Target, a DUF4397 domain-containing protein from a Caloramator species: MKSGISYIRILHASPNSPAVDVYANDKLIAKNLSYRGFTPYIGVPEGQYRVKVFATGTKEKPVLDTELSLPGNASYTIAAIGNPNEISLFPIVEHQKSLSPGKLFLRFAHLSPNAPSVDIVTTDGKKLFEDISYKEVDDYIEVNPGTYSIKINPSGTNNTVLFVPNIRLLPNRYYTIYAVGLVGGKPSLQVLIPLDGTSYLRE

Starting binder, a 74-residue minibinder: SEEESAKTIARLVKEYAKENGYSEDEAEELAERAYYYISSYNIYGGDDPYYGFANFTEDDVKELFDKLVDIWNL

The two are predicted to dock like this:
Amino acid sequence: MKSGISYIRILHASPNSPAVDVYANDKLIAKNLSYRGFTPYIGVPEGQYRVKVFATGTKEKPVLDTELSLPGNASYTIAAIGNPNEISLFPIVEHQKSLSPGKLFLRFAHLSPNAPSVDIVTTDGKKLFEDISYKEVDDYIEVNPGTYSIKINPSGTNNTVLFVPNIRLLPNRYYTIYAVGLVGGKPSLQVLIPLDGTSYLRE
Amino acid sequence: SEEESAKTIARLVKEYAKENGYSEDEAEELAERAYYYISSYNIYGGDDPYYGFANFTEDDVKELFDKLVDIWNL
């Protein structure tokens, strides 16, 4: 455990926004980050940060100017979310949780700005996550490794808005499923399933 | 493939670290972090599915290395 350090990465989850440059306290922390992209984790001291987001190649007017508090001893995915005229930063802590050997943790983050609340259901009918609204993160569940096919349904319906076959999940890892994009629009609704930093960031 | 690209980039990061004075153990840790960064990027579903970083180049190795080694101080 590294005392006083937070590990952060930036995820661009703002559909139809241009690529961005991100500064924290006037230091560049993401350059030319495009929609669906994420940075590597970097370690930063705990503290208060002034975060400015610019459309790449500009420095006159940030599209976002906000403050972020990072408490240390934690890993974060900081998502740029929302439609272009309502872009915001959404920090998602990747907390540690005791994992049974050979199992994995899976959680869901709803980052699709026009989607209703959703259920995440396996093809055999198991609800993995239920009634998750935009800007909500449902906590880790422990599941077996293997290949999963999932449906994303508006809550309380059997009307599938996204079917995702053949997701391979490996043991001893922490995954977050990020729903991004637009229902009935472009870019279309998709999921991003990166490893959380808890999976491989040590010390 | 994305897996082969991730292994290649990780090996190049390790070699670059050793050329820049890092110990074998430090270079291996940086290579592991590079591997997981490259291989963890998966996109599923939609009209435009995209799996991993198939086009990561050697020019990207230095930039990745620099990001992995620095404790960014604000």

The site combined a target loop, Arg36 to Tyr41, with a strand around Val191 and the loop following it. The binder's second helix lay against both loops, and its short strand, Asn42 to Tyr44, paired with the target's backbone at Val191 and Ile193. All structures and binding effects here were computed, and none was measured.

In round 1, the modeled complex suggested that glutamine in place of Tyr44, on the binder's strand, tightened binding. The tyrosine had rested on target Val164, Ile167, Val191 and Ile193, with backbone hydrogen bonding to Val191, whereas glutamine lay against target Leu192. Binder Ser40 gained a hydrogen bond to the backbone of target Leu195, while binder Asn42 lost its strand pairing. These mixed changes did not clearly explain the gain. The variant became the baseline, the design on which further swaps were made.

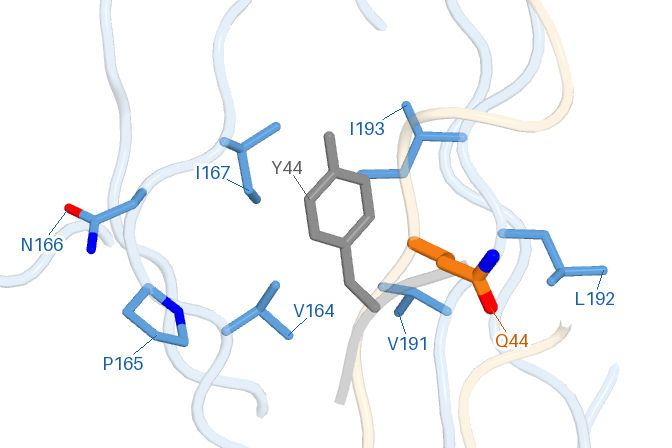
Glutamine (orange) in place of Tyr44 (gray), with target residues in blue, including Val164, Ile167, Val191 and Leu192. Only one of the repeated predictions is pictured each time, with dashes for its possible hydrogen bonds; the text counts only contacts that most of the models share.

Round 2 combined isoleucine in place of Gln44 with glutamine in place of both Asp48 and Tyr50, a set predicted to be unfavorable for binding. Ile44 only grazed the target's strand. In the binder's adjoining loop, Gln48 hydrogen-bonded to target Arg36 but lost the link to Gln190, and Gln50 gave up the tyrosine's packing on target Arg36 and Gly37. No single swap could be blamed, and none was kept.

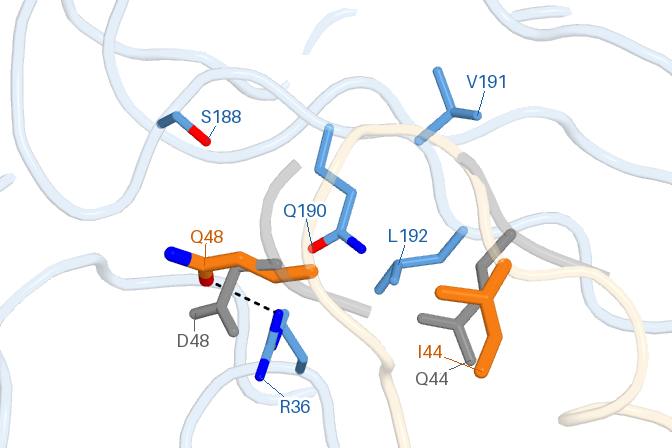
Isoleucine in place of Gln44 and glutamine in place of Asp48, near target Arg36, Gln190 and Val191.

Round 3 put lysine in place of Ala10, glutamate in place of Ser39 and glutamate in place of Lys67, for a large predicted improvement on the baseline. Position 10, on the first helix, made no steady contact before or after. Glu39, on the second, reached where serine had not, forming a salt bridge with target Arg173 and lying against Leu195. Glu67, on the third, picked up contact with target Pro40. The pose also shifted, and binder Glu2 paired with target Arg168. The new charge pairs plausibly helped, but the credit belonged to the set, which became the baseline.

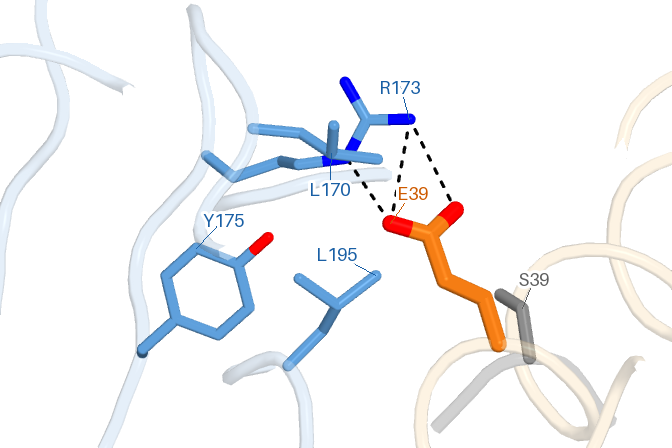
Glutamate in place of Ser39, near target Arg173, Tyr175 and Leu195.

Relative to that baseline, methionine in place of Glu67 made an about equivalent binder in the round 4 prediction. Both side chains leaned on target Pro40, suggesting that this contact needed no charge. Glu67 stayed.

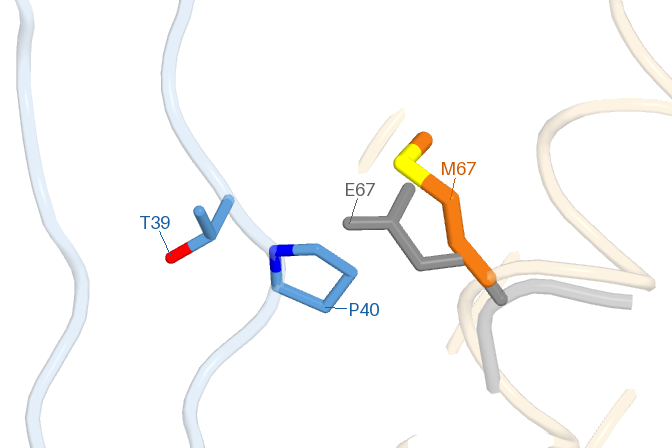
Methionine in place of Glu67, beside target Thr39 and Pro40.

With leucine in place of Ser40, tyrosine in place of Gln44 and glutamine in place of Leu74 in round 5, predicted affinity fell sharply. Ser40 had sat against target Phe38 and Pro194 and hydrogen-bonded to the Leu195 backbone. Gln44 had paired with target Val191, and the terminal Leu74 had only brushed the target. The variant could not be placed reliably, so its contacts were unknown and the cause uncertain. It was dropped.

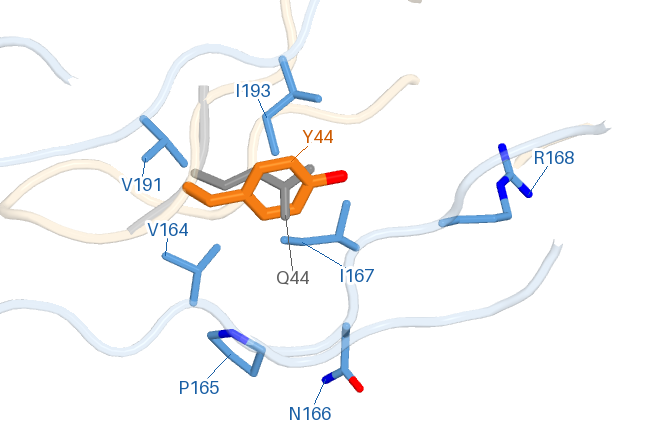
Tyrosine in place of Gln44, with target Val164, Ile167, Val191 and Ile193.

When round 6 put asparagine in place of Ser40 alone, predicted binding went far down, again without a trustworthy pose. Asparagine is polar like serine but bulkier, so the space by target Phe38, Pro194 and Leu195 probably admitted only a small side chain. Crowding could also account for the leucine variant. Ser40 was retained.

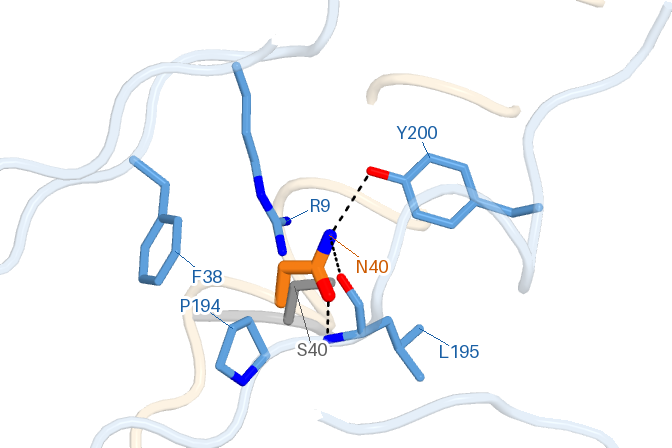
Asparagine in place of Ser40, with target Phe38, Pro194 and Leu195.

In round 7, the model suggested that glutamate in place of Asp48 left binding essentially unchanged. Both loop residues hydrogen-bonded to target Arg36 through their backbone, which asks little of side-chain length. Asp48 stayed.

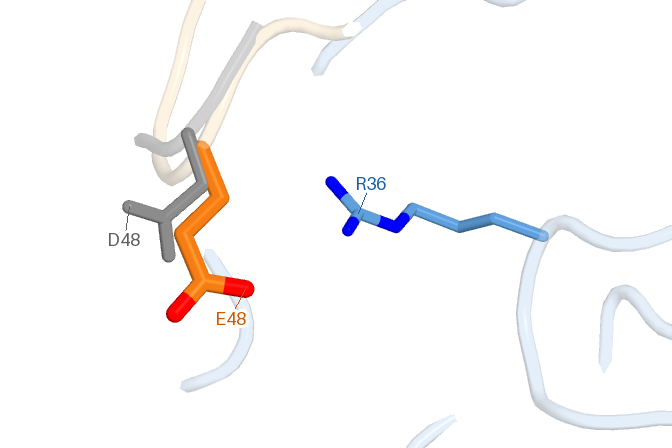
Glutamate in place of Asp48, beside target Arg36.

Tyrosine in place of Gln44, alone in round 8, was predicted to be favorable for binding. The ring covered the hydrophobic patch of target Val164, Ile167, Val191 and Ile193 while keeping the backbone pairing with Val191, and binder Asp48 gained a salt bridge with target Arg36. Burying that patch likely helped. Yet this reversed round 1, so the preference apparently depended on the rest of the binder, perhaps on the pose reached in round 3. Tyr44 joined the baseline.

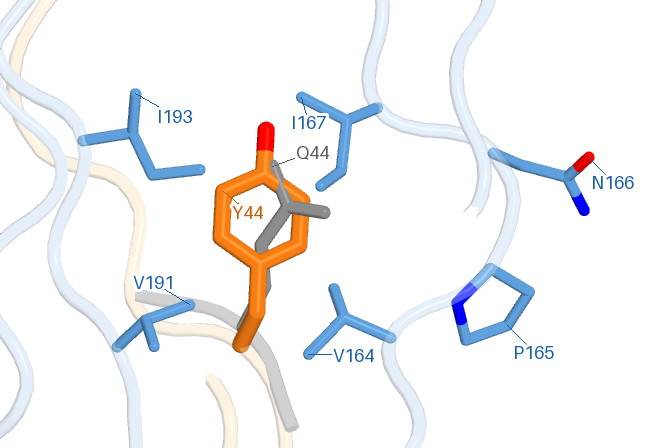
Tyrosine in place of Gln44, beside target Val164, Ile167, Val191 and Ile193.

Round 9, methionine in place of Glu2 on the first helix, gave no real predicted change from the baseline. A salt bridge with target Arg168 gave way to nonpolar contact with Leu170. Either the two were worth about the same or neither mattered much. Glu2 stayed.

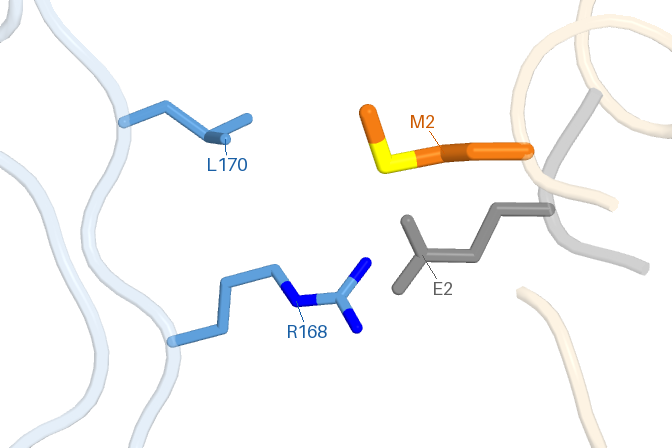
Methionine in place of Glu2, near target Arg168 and Leu170.

Against the baseline, leucine in place of Tyr35 made a much poorer predicted binder in round 10. This second-helix tyrosine had only skimmed target Arg173, and leucine made no lasting contact, which hardly explained so large a loss. However, binder Arg33 and Ser40 lost their hydrogen bonds to the backbone of target Tyr41 and Leu195, respectively. The ring may have helped seat the helix, and it was retained.

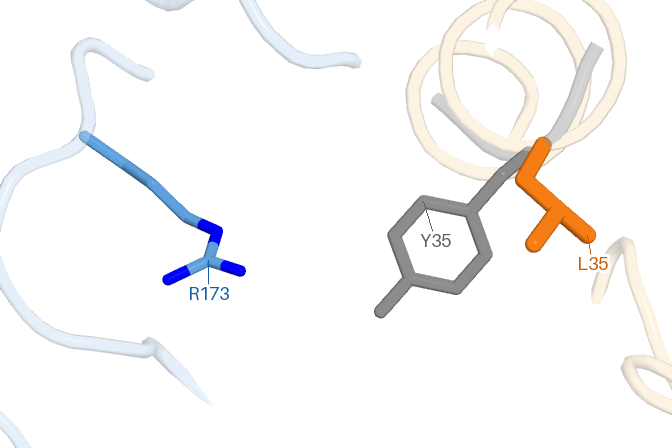
Leucine in place of Tyr35, near target Arg173.

With lysine in place of Tyr37, serine in place of Glu67 and phenylalanine in place of Leu74 in round 11, computed affinity fell steeply. Tyr37, on the second helix, had lain along target Phe38, Thr39 and Pro40 and hydrogen-bonded to the Phe38 backbone, and lysine kept none of this. Ser67 scarcely reached target Pro40, while Phe74 found new packing on target Ile42, Gly43 and Val44. Losing Tyr37 was the likeliest cause, though it was not tested alone. The set was discarded.

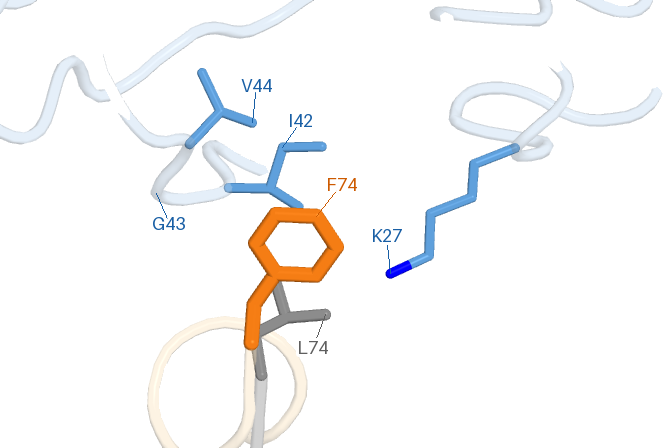
Phenylalanine in place of Leu74, with the old binder laid onto the new pose, near target Ile42, Gly43 and Val44.

When round 12 put phenylalanine in place of the binder's Tyr41, just before its strand, predicted binding stayed put. Removing the hydroxyl cost a hydrogen bond to the backbone of target Arg36, but the ring still met target Phe38 and now also Gly37. The bond seemed dispensable, and the baseline stood.

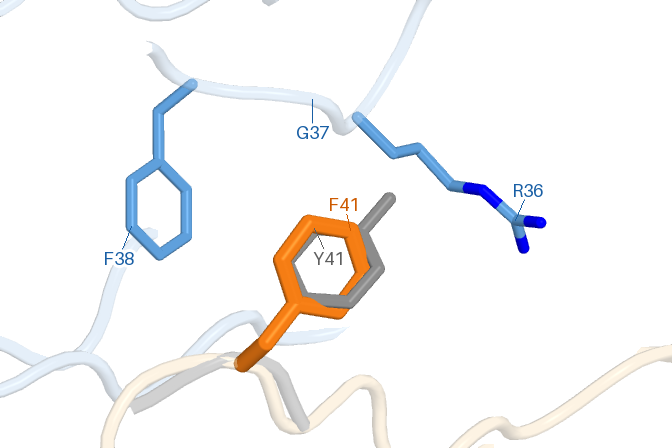
Phenylalanine in place of binder Tyr41, beside target Arg36, Gly37 and Phe38.

In round 13, the modeled complex indicated that asparagine in place of Asp48 did little to binding. The salt bridge with target Arg36 disappeared, but the backbone bond to it survived, and binder Asp47 took over the bond to target Gln190. As with glutamate, the backbone appeared to matter more than the side chain. Asp48 stayed.

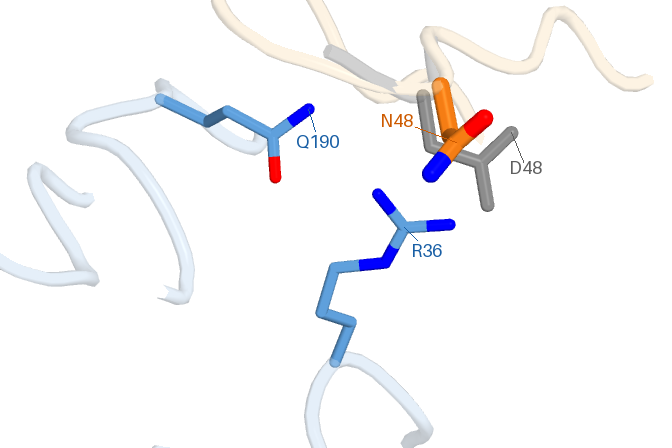
Asparagine in place of Asp48, near target Arg36 and Gln190.

Threonine in place of Glu39, in round 14, was predicted to be strongly unfavorable. Short and uncharged, it kept neither the salt bridge with target Arg173 nor the contact with Leu195, and neighboring binder Ser40 lost its hydrogen bond. This single swap supported the idea that Glu39 had contributed to the round 3 gain. Glutamate was retained.

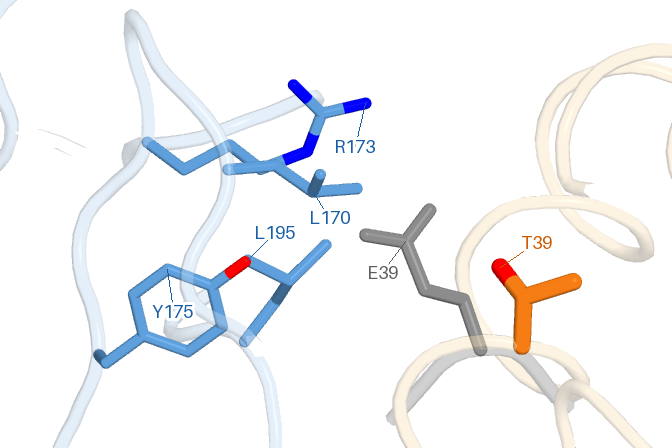
Threonine in place of Glu39, near target Arg173 and Leu195.

Round 15, glutamine in place of the binder's Tyr41, brought no appreciable predicted change. Glutamine still touched target Phe38, though the hydrogen bond to target Arg36 went, as did binder Asp48's salt bridge. Like the hydroxyl, the ring seemed optional here. The baseline stood.

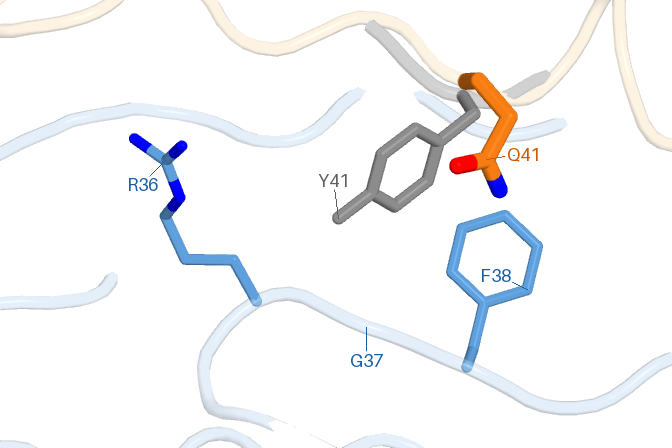
Glutamine in place of binder Tyr41, beside target Arg36 and Phe38.

Compared with the baseline, alanine in place of Leu68 made a poorer predicted binder in round 16. Leucine had reached from the third helix to target Pro40, and alanine fell short. Binder Ile71 also left that proline for target Ile29, and binder Arg33 lost its hydrogen bond. Nonpolar bulk here probably steadied the helix against the proline, and Leu68 was retained.

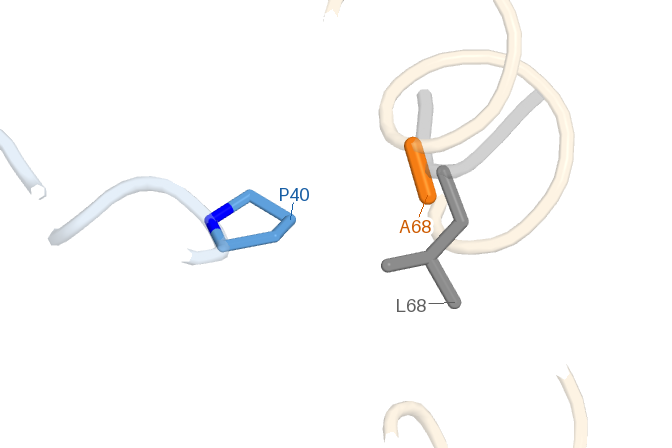
Alanine in place of Leu68, near target Pro40.

With serine in place of Asp47 in round 17, predicted affinity held steady. This loop aspartate had only grazed target Ser188 and Gln190, and serine only grazed Ser188, so little seemed to be at stake. The swap was not adopted.

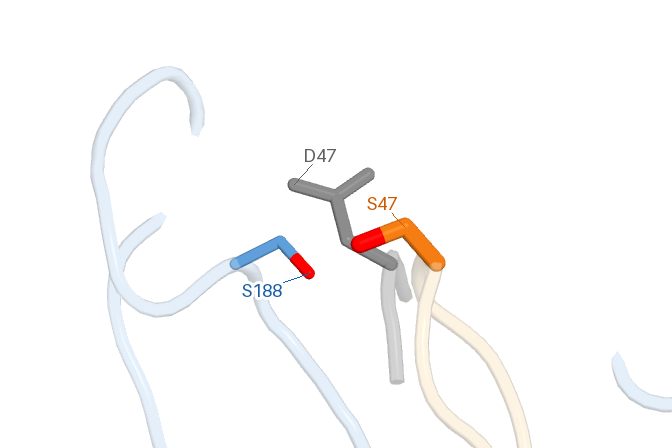
Serine in place of Asp47, near target Ser188.

The best design was the round 8 baseline, which differed from the start by Lys10, Glu39 and Glu67. It had a confidently modeled interface and was predicted to bind far better than the starting binder.

Final sequence: SEEESAKTIKRLVKEYAKENGYSEDEAEELAERAYYYIESYNIYGGDDPYYGFANFTEDDVKELFDELVDIWNL

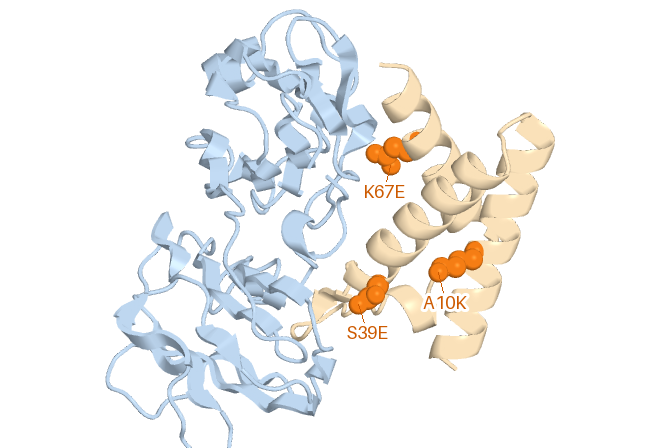
The whole final complex, with the target pale blue, the binder pale orange and the side chains that differ from the start as orange spheres.

The predictions favored a binder anchored by its second helix: glutamate at 39 to reach target Arg173, a small serine at 40 bonding to the backbone of target Leu195, and tyrosine at 35, apparently as indirect support. Tyrosine at 37, along target Phe38 to Pro40, also looked important, on less direct evidence. They favored leucine at 68 against target Pro40 and, once the round 3 swaps were present, tyrosine at 44 over the target's Val164 and Ile167 patch, with the binder's strand paired to the target's. Binder positions 2, 41, 47 and 48 tolerated the swaps tried, and 67 accepted methionine. The changes to avoid, by these predictions, were more bulk at 40, a short uncharged residue at 39, loss of the ring at 35 or probably 37, and trimming the side chain at 68.